# Recognizing a charged helical surface on an AhpD-family protein

A surface rich in acids, amides and lysines is already well served by water, and a binder must repay each hydrogen bond it displaces. That is the problem posed by this site on an alkylhydroperoxidase-like protein of the AhpD family from Thermodesulfobacteriota. The site is mostly helical, with little exposed hydrocarbon to grip.

The target sequence, possibly one domain of the protein: MAEKQIEIHKQIGENWGTYMKLMPEVGDLYDQFHGEVYKDGTVKAKEKRLMAIVGALVSGCRACMLYQTKEALNLGATVDEILETCAVAISLGGTMAAGEATHIMGFLKELGKID

The starting antibody Fv: VH: EVQLQESGPSLVKPSQTLSLTCSVTGDSITKTNWSWIRKFPGNKLEYMGYISLLGSTDYHPSLKSRISITRDTSKNQYYLQLNSVTTEDTATYYCARYRLDYWGQGTSVTVSS VL: DIVLTQSPATLSVTPGDSVSLSCRASQSVDQKLHWYQQKSHESPRLLIKYVDALESGIPSRFSGSGSGTDFTLSINSVETEDFGMYFCQQNYNPLPTFGGGTKLEIK

Folding the sequences together gives this model.
Amino acid sequence: MAEKQIEIHKQIGENWGTYMKLMPEVGDLYDQFHGEVYKDGTVKAKEKRLMAIVGALVSGCRACMLYQTKEALNLGATVDEILETCAVAISLGGTMAAGEATHIMGFLKELGKID
Amino acid sequence: EVQLQESGPSLVKPSQTLSLTCSVTGDSITKTNWSWIRKFPGNKLEYMGYISLLGSTDYHPSLKSRISITRDTSKNQYYLQLNSVTTEDTATYYCARYRLDYWGQGTSVTVSS
Amino acid sequence: DIVLTQSPATLSVTPGDSVSLSCRASQSVDQKLHWYQQKSHESPRLLIKYVDALESGIPSRFSGSGSGTDFTLSINSVETEDFGMYFCQQNYNPLPTFGGGTKLEIK
Repeated sequence: MAEKQIEIHKQIGENWGTYMKLMPEVGDLYDQFHGEVYKDGTVKAKEKRLMAIVGALVSGCRACMLYQTKEALNLGATVDEILETCAVAISLGGTMAAGEATHIMGFLKELGKID
Repeated sequence: EVQLQESGPSLVKPSQTLSLTCSVTGDSITKTNWSWIRKFPGNKLEYMGYISLLGSTDYHPSLKSRISITRDTSKNQYYLQLNSVTTEDTATYYCARYRLDYWGQGTSVTVSS
Repeated sequence: DIVLTQSPATLSVTPGDSVSLSCRASQSVDQKLHWYQQKSHESPRLLIKYVDALESGIPSRFSGSGSGTDFTLSINSVETEDFGMYFCQQNYNPLPTFGGGTKLEIK
């Protein structure tokens, strides 16, 4: 079967939910920390998600890059903003980050954002 | 056992500020986030906002211009201020812990002339 | 905001009946969907967290199911103490939202 980024994103969300159910005190602390980091501040929430895509690409975190891309889109990020964000990651992570960015291209295609 | 208790006036005039206190025992308000929720006549619940374990806040967009949540860590209390109230703010007000697993008993507030 | 739509608005039953209450979300909330009971003159009480995990002290006649956008609270053999309001609540986003509620009442 072909690898679908949408399916991976769905499975990661479901499996993280399973971890939260099994370890609720750890999950509660993580959610509260996440909320503090990503809410609007001097840097707006959308821009924080774009910054997080860079971090995900240079670290090779597939779960992170799909999740953060989806959250950026939910906050109104454009395809052009995501593409420029990938370029920033490639400038820092070279060919490895470029390879990871192909997963974001697949995800955007599956979501109907690009051809 | 964690317990929350709301206190404050039961009647507030239009255009005034509603001020409520939540007193917390059995847990520290610096260990987690703490919420204010209200229930309107007709049984609709609205999440108003929270004060975080670090003391920062976040609010429902419709209330952002007139709500303030603060705390006093030495008293283990946190507070709601709602400015410029109207009759539409008549509700039962609850304080609650982050997971919404522990709630206060609620305090009924009527906004009327 | 994520809108939670509960149906039916009112459900009239006889003690001993088994019932299902629906909650539908305007977008996926993964497993971050929770159920509350509120009786007259009481505070809301958490029944079920994360779709299907019973809170401590809640009778086993309550159960939850569903995923993504469609969720169900089931009560097997309703008892007289079960009458009241039922709300679903999501915390997928930083600010939670509640459903409009289902009133469970005696027929």

Numbering is sequential along each chain and follows no antibody scheme. Structures and binding effects alike come from computation, and none has been measured. In each round a script edits the best design so far, the incumbent, and the variant is compared with it.

## Around Gln32, Glu36 and Lys39

Round 1 makes heavy-chain Y50T and D58K in CDR-H2. Tyr50 grazes the target's Glu36 and Lys39, and Asp58 lies just within reach of Lys39. Computed binding goes down sharply, and the starting design stays. The variant has no reliable placement on the target. A new positive charge near Lys39 could repel it, or removing the ring could unsettle the loop.

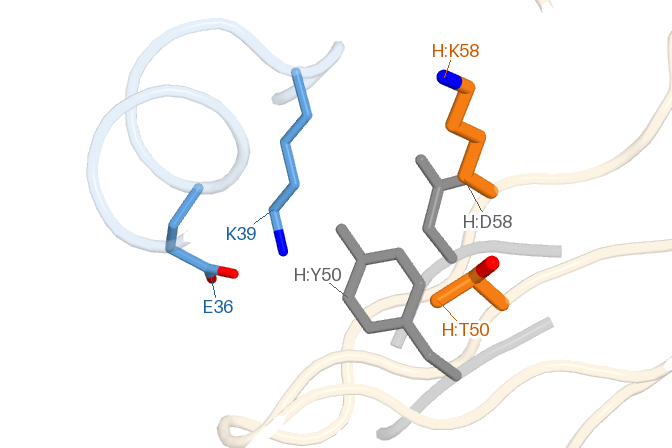
Heavy-chain Y50T and D58K near Glu36 and Lys39, with old side chains in gray, new ones in orange and target residues in blue. Dashes in these pictures mark polar contacts in a single prediction; the text follows the consensus of the predictions, so the two can differ.

Round 2 pairs heavy-chain N33D, in CDR-H1, with S52I. Asn33 rests against target Gln32 and hydrogen-bonds to it through its own backbone, while Ser52 hydrogen-bonds to Glu36. The pair is predicted to weaken binding greatly and is discarded. No trustworthy complex emerges. Isoleucine cannot replace the hydroxyl's bond, and aspartate adds charge facing an acidic helix, so either may be responsible.

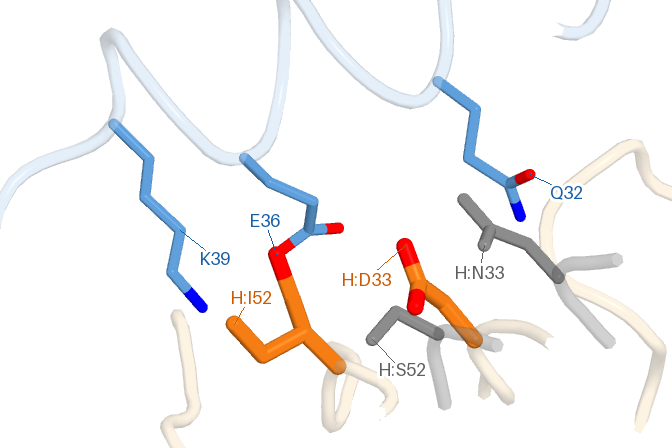
Heavy-chain N33D and S52I with target Gln32, Glu36 and Lys39.

In round 3, light-chain P94Q and P96A replace CDR-L3 prolines that make no lasting contact with the target. Computed binding goes up, and the variant becomes the incumbent. Gln94 hydrogen-bonds to the backbone of target Asp31 and lies against Gly35, while Ala96 stays clear. Heavy-chain Tyr50 also gains a bond to Lys39. Glutamine supplies a donor that proline lacks, although altered loop flexibility may contribute too.

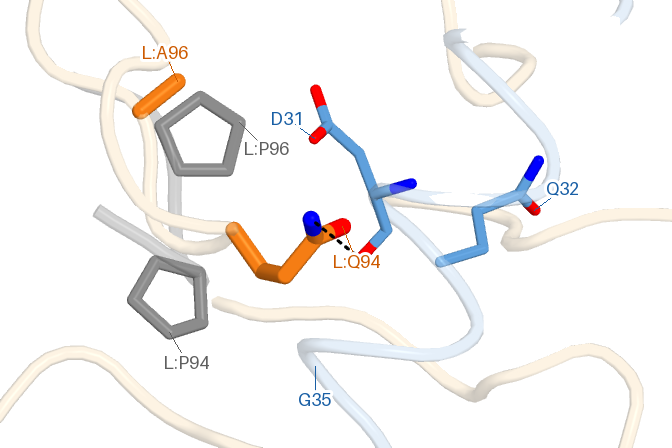
Light-chain P94Q and P96A with target Asp31, Gln32 and Gly35.

Round 4 tries heavy-chain S56W and Y98L. Ser56 hydrogen-bonds to target Glu36 and Lys39, and Tyr98, in CDR-H3, covers Asp28 and Gln32. The edits are predicted to destabilize the complex severely and are dropped. The binding geometry becomes uncertain. Tryptophan may crowd the space a serine filled, and leucine lacks the flat face that tyrosine lays on the helix.

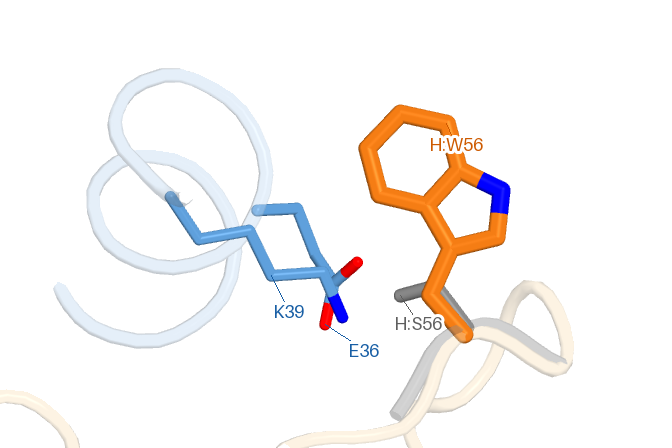
Heavy-chain S56W with target Glu36 and Lys39.

Round 5 combines heavy-chain S56G, which removes the hydroxyl bonded to Glu36 and Lys39, with L53F, where leucine only brushes Gln32. The combination is predicted to be harmless but no improvement, so the incumbent stands. Phe53 leans on target Gln32 and Glu36, Gly56 hardly reaches the target, and heavy-chain Tyr50 lets go of Lys39. Added packing may offset the lost bonds, or those exposed bonds may be worth little.

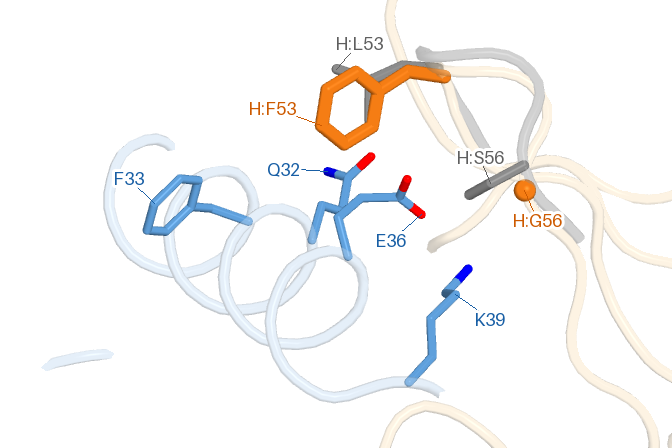
Heavy-chain L53F and S56G with target Gln32, Phe33, Glu36 and Lys39.

## Asp28, Asp31 and their surroundings

Round 6 brings heavy-chain R99P and light-chain N93Y. Arg99, in CDR-H3, forms a salt bridge with target Asp28, whereas Asn93, in CDR-L3, has no regular partner. The edits are predicted to strengthen binding, and both are carried forward. Tyr93 packs against target Glu71 and hydrogen-bonds to it. Pro99 only skims Asp28, and a salt bridge from heavy-chain Lys64 to target Asp40 also disappears. Tyrosine, which can cover a glutamate's methylenes while bonding to its carboxylate, plausibly outweighs these losses, though proline might also help by stiffening its loop.

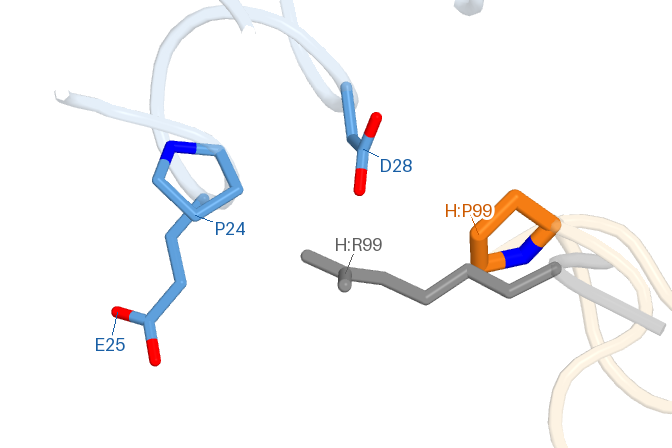
Heavy-chain R99P with target Pro24, Glu25 and Asp28.

The edits of round 7 are heavy-chain N33K and light-chain Y50W. Asn33 sits against Gln32, and this Tyr50, in CDR-L2, lies over target Met20 and Lys21 while hydrogen-bonding to Asp28. Computed binding goes down, and neither edit is kept. Trp50 preserves the packing but loses the bond to Asp28, and Lys33 keeps only the backbone bond to Gln32. Heavy-chain Ser52 and Leu54 also release Glu36. Bonds gained elsewhere apparently do not compensate.

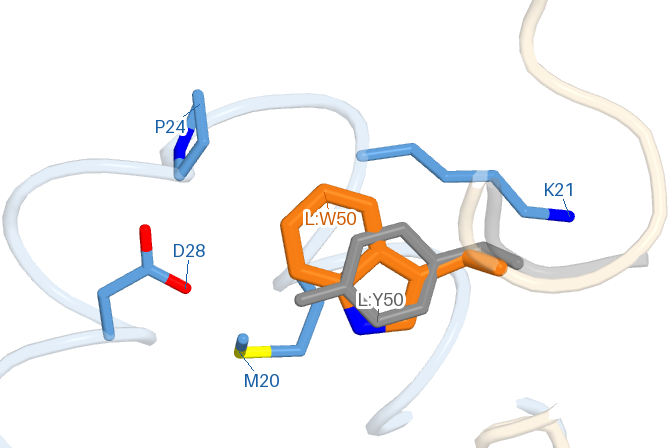
Light-chain Y50W with target Met20, Lys21, Pro24 and Asp28.

Round 8 introduces heavy-chain T32K and light-chain K32Y. Thr32 now scarcely meets target Gln32, and Lys32, in CDR-L1, forms a salt bridge with Asp31. The pair is predicted to be very harmful, leaving the incumbent in place. The variant cannot be positioned with confidence. Losing the charge that answers Asp31 is a reasonable suspect, but the heavy-chain edit may share the blame.

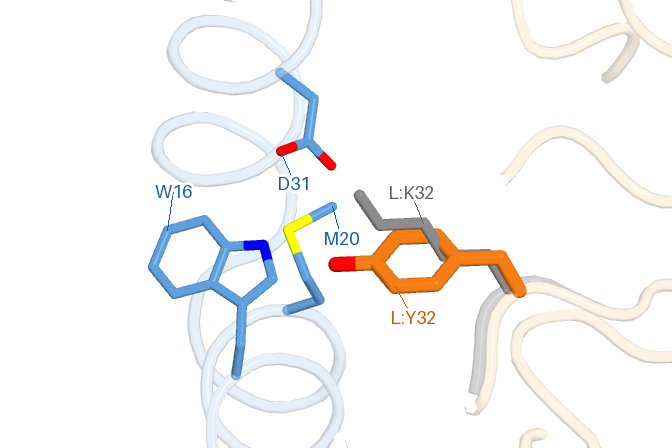
Light-chain K32Y, laid onto the incumbent's pose, with target Trp16, Met20 and Asp31.

Round 9 changes neighbors in CDR-H1 through heavy-chain T32D and N33G. Thr32 is at the fringe of target Gln32, and Asn33 both packs and bonds there. Computed binding goes down steeply, so the edits are set aside. No dependable arrangement is found. Glycine gives up side-chain packing and may loosen the loop, while aspartate brings negative charge toward an acidic surface.

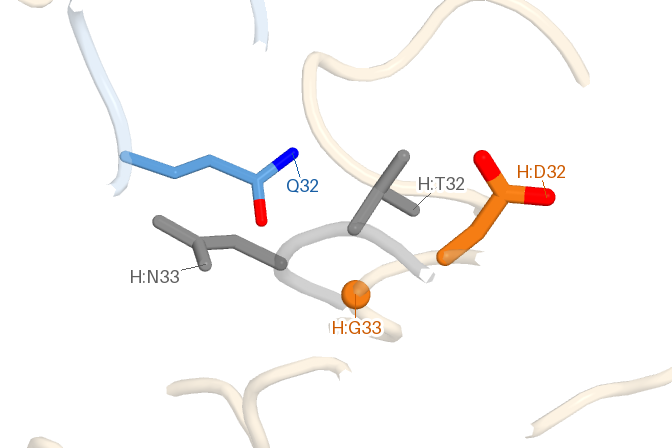
Heavy-chain T32D and N33G with target Gln32.

In round 10, heavy-chain S52N replaces a hydroxyl bonded to target Glu36, and light-chain Y50E replaces the ring that spans Met20, Lys21 and Asp28. Together they are predicted to destabilize the complex greatly and are not retained. Their contacts cannot be modelled reliably. Glutamate would offer Met20 little cover and could repel Asp28, and asparagine may be too long for the serine's place.

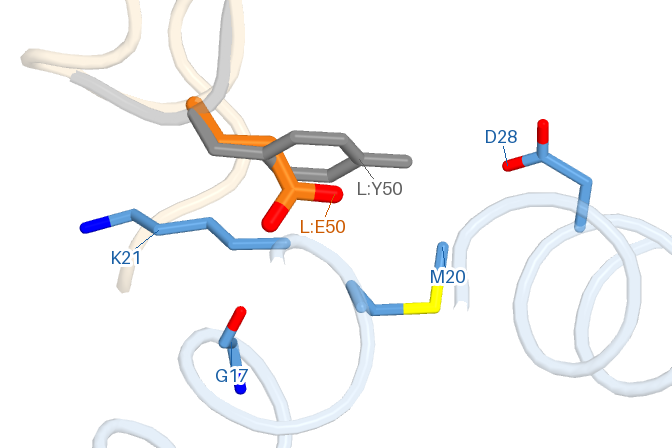
Light-chain Y50E, laid onto the incumbent's pose, with target Gly17, Met20, Lys21 and Asp28.

## The central helix and the rim of the site

Round 11 tests heavy-chain Y98R with light-chain Q31N. Tyr98 rests on target Asp28 and Gln32. Gln31, in CDR-L1, lies along Glu14 and Gly17, hydrogen-bonding to the Glu14 backbone and to Lys21. A large weakening of binding is predicted, and the incumbent remains. The variant finds no convincing position. Arginine may complement Asp28 in charge without reproducing the ring's fit, and the shorter asparagine may fall short of its partners.

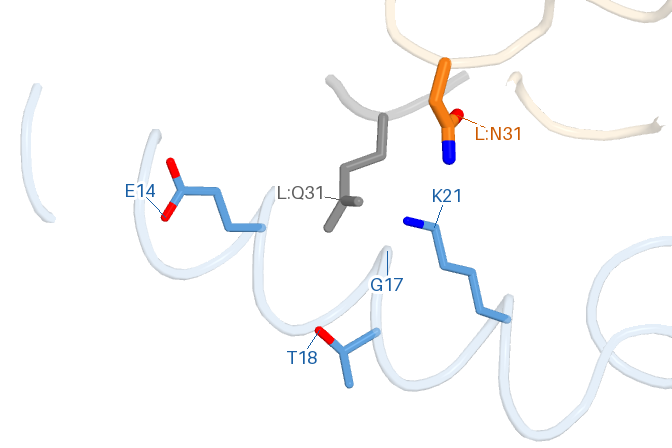
Light-chain Q31N with target Glu14, Gly17, Thr18 and Lys21.

Round 12 returns to heavy-chain N33D, this time with L54I. Asn33 contacts target Gln32, and Leu54, in CDR-H2, packs against Glu36. Computed binding again goes far down, and the pair is rejected. The placement is once more unreliable. N33D is shared with round 2, which casts suspicion on a carboxylate so near the acidic helix, although it has not been tried alone.

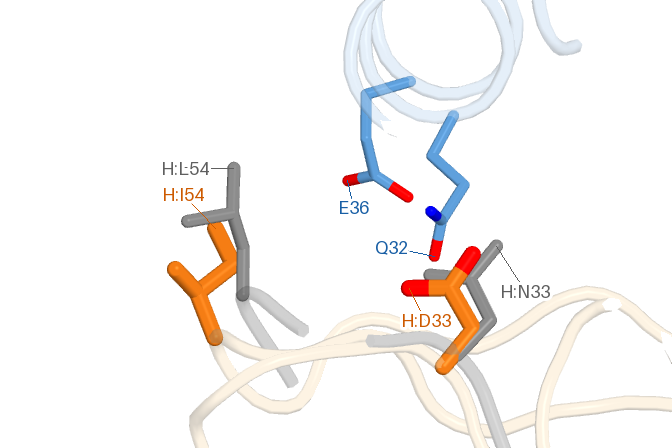
Heavy-chain N33D and L54I, laid onto the incumbent's pose, with target Gln32 and Glu36.

Round 13 edits the light chain with D30E and Y92N. Asp30 touches target Gly13, while Tyr92 packs and hydrogen-bonds at Glu71. These edits are predicted to be strongly harmful and go no further. Glu30 still touches Gly13, but Asn92 loses steady contact, and the unedited Tyr93 also leaves Glu71. The adjacent tyrosines may support each other, making Y92N the likelier cause.

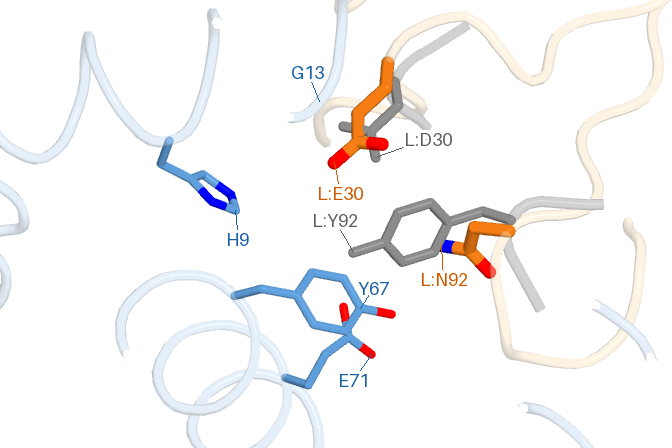
Light-chain D30E and Y92N with target His9, Gly13, Tyr67 and Glu71.

Round 14 joins heavy-chain N33L, at the contact with target Gln32, to light-chain K32N, at the salt bridge with Asp31. The complex is predicted to be heavily destabilized, and the incumbent is unchanged. No credible structure of it results. As in round 8, a neutral residue replaces the lysine, consistent with a need for its charge or reach, though both rounds include another edit.

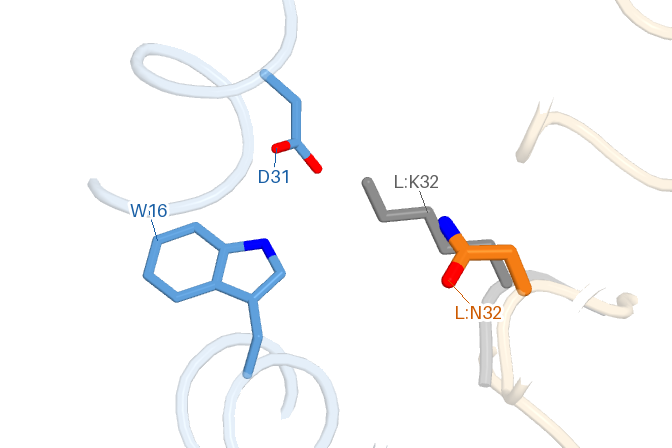
Light-chain K32N, laid onto the incumbent's pose, with target Trp16 and Asp31.

Round 15 couples heavy-chain W34R with L54I. Trp34, in CDR-H1, has no persistent target contact, and Leu54 lies against Glu36. The edits are predicted to be helpful and enter the incumbent. Arg34 stays off the target and Ile54 keeps the packing. Heavy-chain Ser52 now packs on Glu36 too, and the Thr57 backbone bonds to Lys39, while the bonds from heavy-chain Tyr50 to Lys39 and light-chain Gln31 to Glu14 lapse. A small reseating of the loops may explain the gain, but the contacts do not settle it. Tolerance of Ile54 here adds to the suspicion of N33D in round 12.

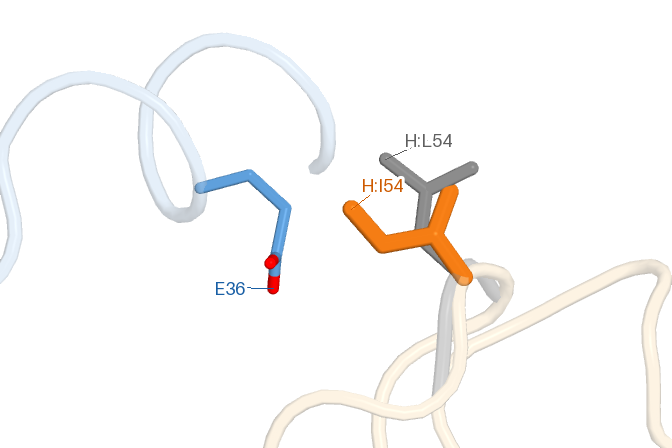
Heavy-chain L54I with target Glu36.

Round 16 applies light-chain V51A and N91Q, in CDR-L2 and CDR-L3, where neither old residue regularly meets the target. Computed binding goes up, and both edits are adopted. The new residues make no steady contact either. However, light-chain Asp30 gains packing and a hydrogen bond with target Tyr67, and Ala53 settles against Lys21, while Gln31 leaves Gly17. The effect is probably indirect, through the positioning of neighboring loops.

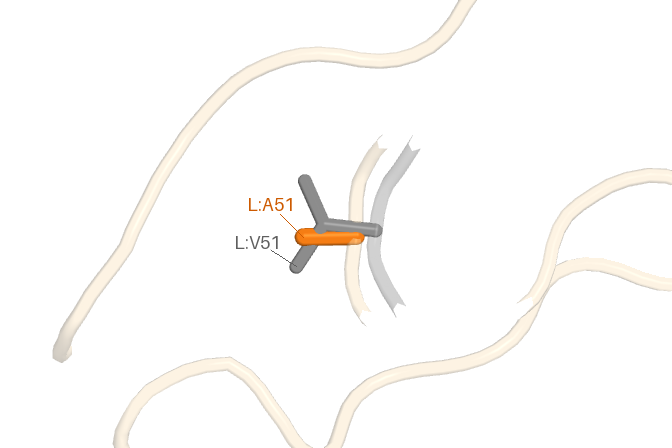
Light-chain V51A, with no target residue close enough to be drawn.

## Lys21 and Gln32

Round 17 makes light-chain Y50Q and D52R. Tyr50 covers target Met20 and Lys21, bonding to Asp28 and, through its backbone, to Lys21. Asp52 forms a salt bridge with that same lysine. The pair is predicted to weaken binding greatly and is abandoned. Gln50 merely grazes Met20, Arg52 finds no partner, and light-chain Asp30 loses Gly13 and Tyr67. Light-chain Lys49 gains a salt bridge to Asp28, but that apparently cannot offset removing the ring and reversing the charge beside Lys21.

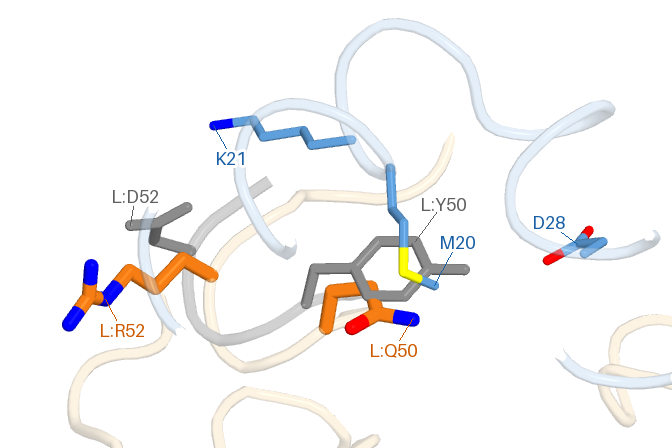
Light-chain Y50Q and D52R with target Met20, Lys21 and Asp28.

Round 18 uses heavy-chain N33L and L53T. Both old residues now pack against target Gln32, and Asn33 adds its backbone bond. Computed binding goes down, so the incumbent holds. Leu33 retains both kinds of contact, but Thr53 hardly reaches Gln32, and light-chain Gln94 shifts from Asp31 and Gln32 toward Gly35 and Glu36. Thinner coverage of Gln32 is a possible cause. Since Leu33 allows a defined complex here, K32N looks more suspect in round 14, although the backgrounds differ.

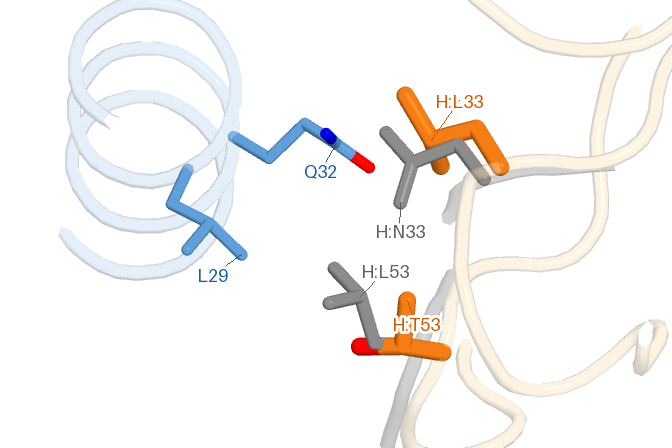
Heavy-chain N33L and L53T with target Leu29 and Gln32.

## What the target asks of a binder

The best design is the incumbent from round 16. It carries heavy-chain W34R, L54I and R99P with light-chain V51A, N91Q, N93Y, P94Q and P96A. Its interface is modelled with confidence, and its predicted binding is far stronger than that of the start.

Its sequences: VH: EVQLQESGPSLVKPSQTLSLTCSVTGDSITKTNRSWIRKFPGNKLEYMGYISLIGSTDYHPSLKSRISITRDTSKNQYYLQLNSVTTEDTATYYCARYPLDYWGQGTSVTVSS VL: DIVLTQSPATLSVTPGDSVSLSCRASQSVDQKLHWYQQKSHESPRLLIKYADALESGIPSRFSGSGSGTDFTLSINSVETEDFGMYFCQQQYYQLATFGGGTKLEIK

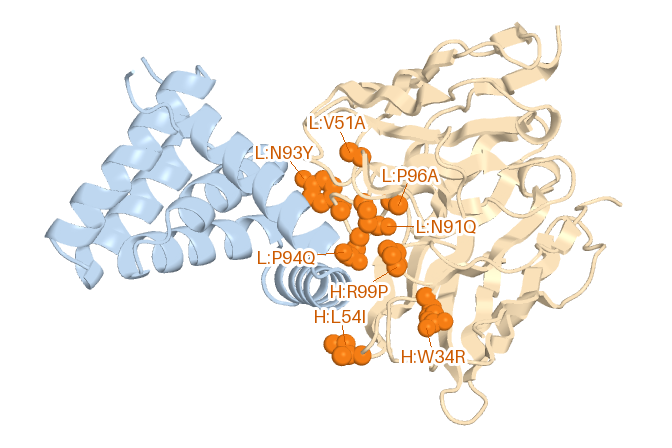
The whole final complex, with the target pale blue, the binder pale orange and side chains that differ from the start as orange spheres.

The predictions favor tyrosines laid across this polar surface: light-chain Tyr50 over Met20 and Lys21 with a bond to Asp28, light-chain Tyr92 and Tyr93 at Glu71, and heavy-chain Tyr98 over Asp28 and Gln32. They also favor opposite charges at particular points, with light-chain Lys32 facing Asp31 and Asp52 facing Lys21. The heavy-chain Arg99 salt bridge, by contrast, appears dispensable.

Around these, the preferred light-chain residues are polar, with Asp30 at Tyr67, Gln31 at Lys21 and Gln94 at the Asp31 backbone. On the heavy chain, the predictions favor Asn33 and a sizable hydrophobic residue at position 53 against Gln32, and a small hydroxyl at 52 with an aliphatic residue at 54 against Glu36. Position 56 accepts glycine, at least alongside Phe53.

Computed binding argues against acids in place of heavy-chain Thr32 or Asn33, added bulk at heavy-chain positions 52 and 56, and replacing the contacting tyrosines or the light-chain salt bridges. Residues just behind the interface are worth varying, since they may reposition those in front. Because every round changes a pair of residues, each single-position preference remains an inference.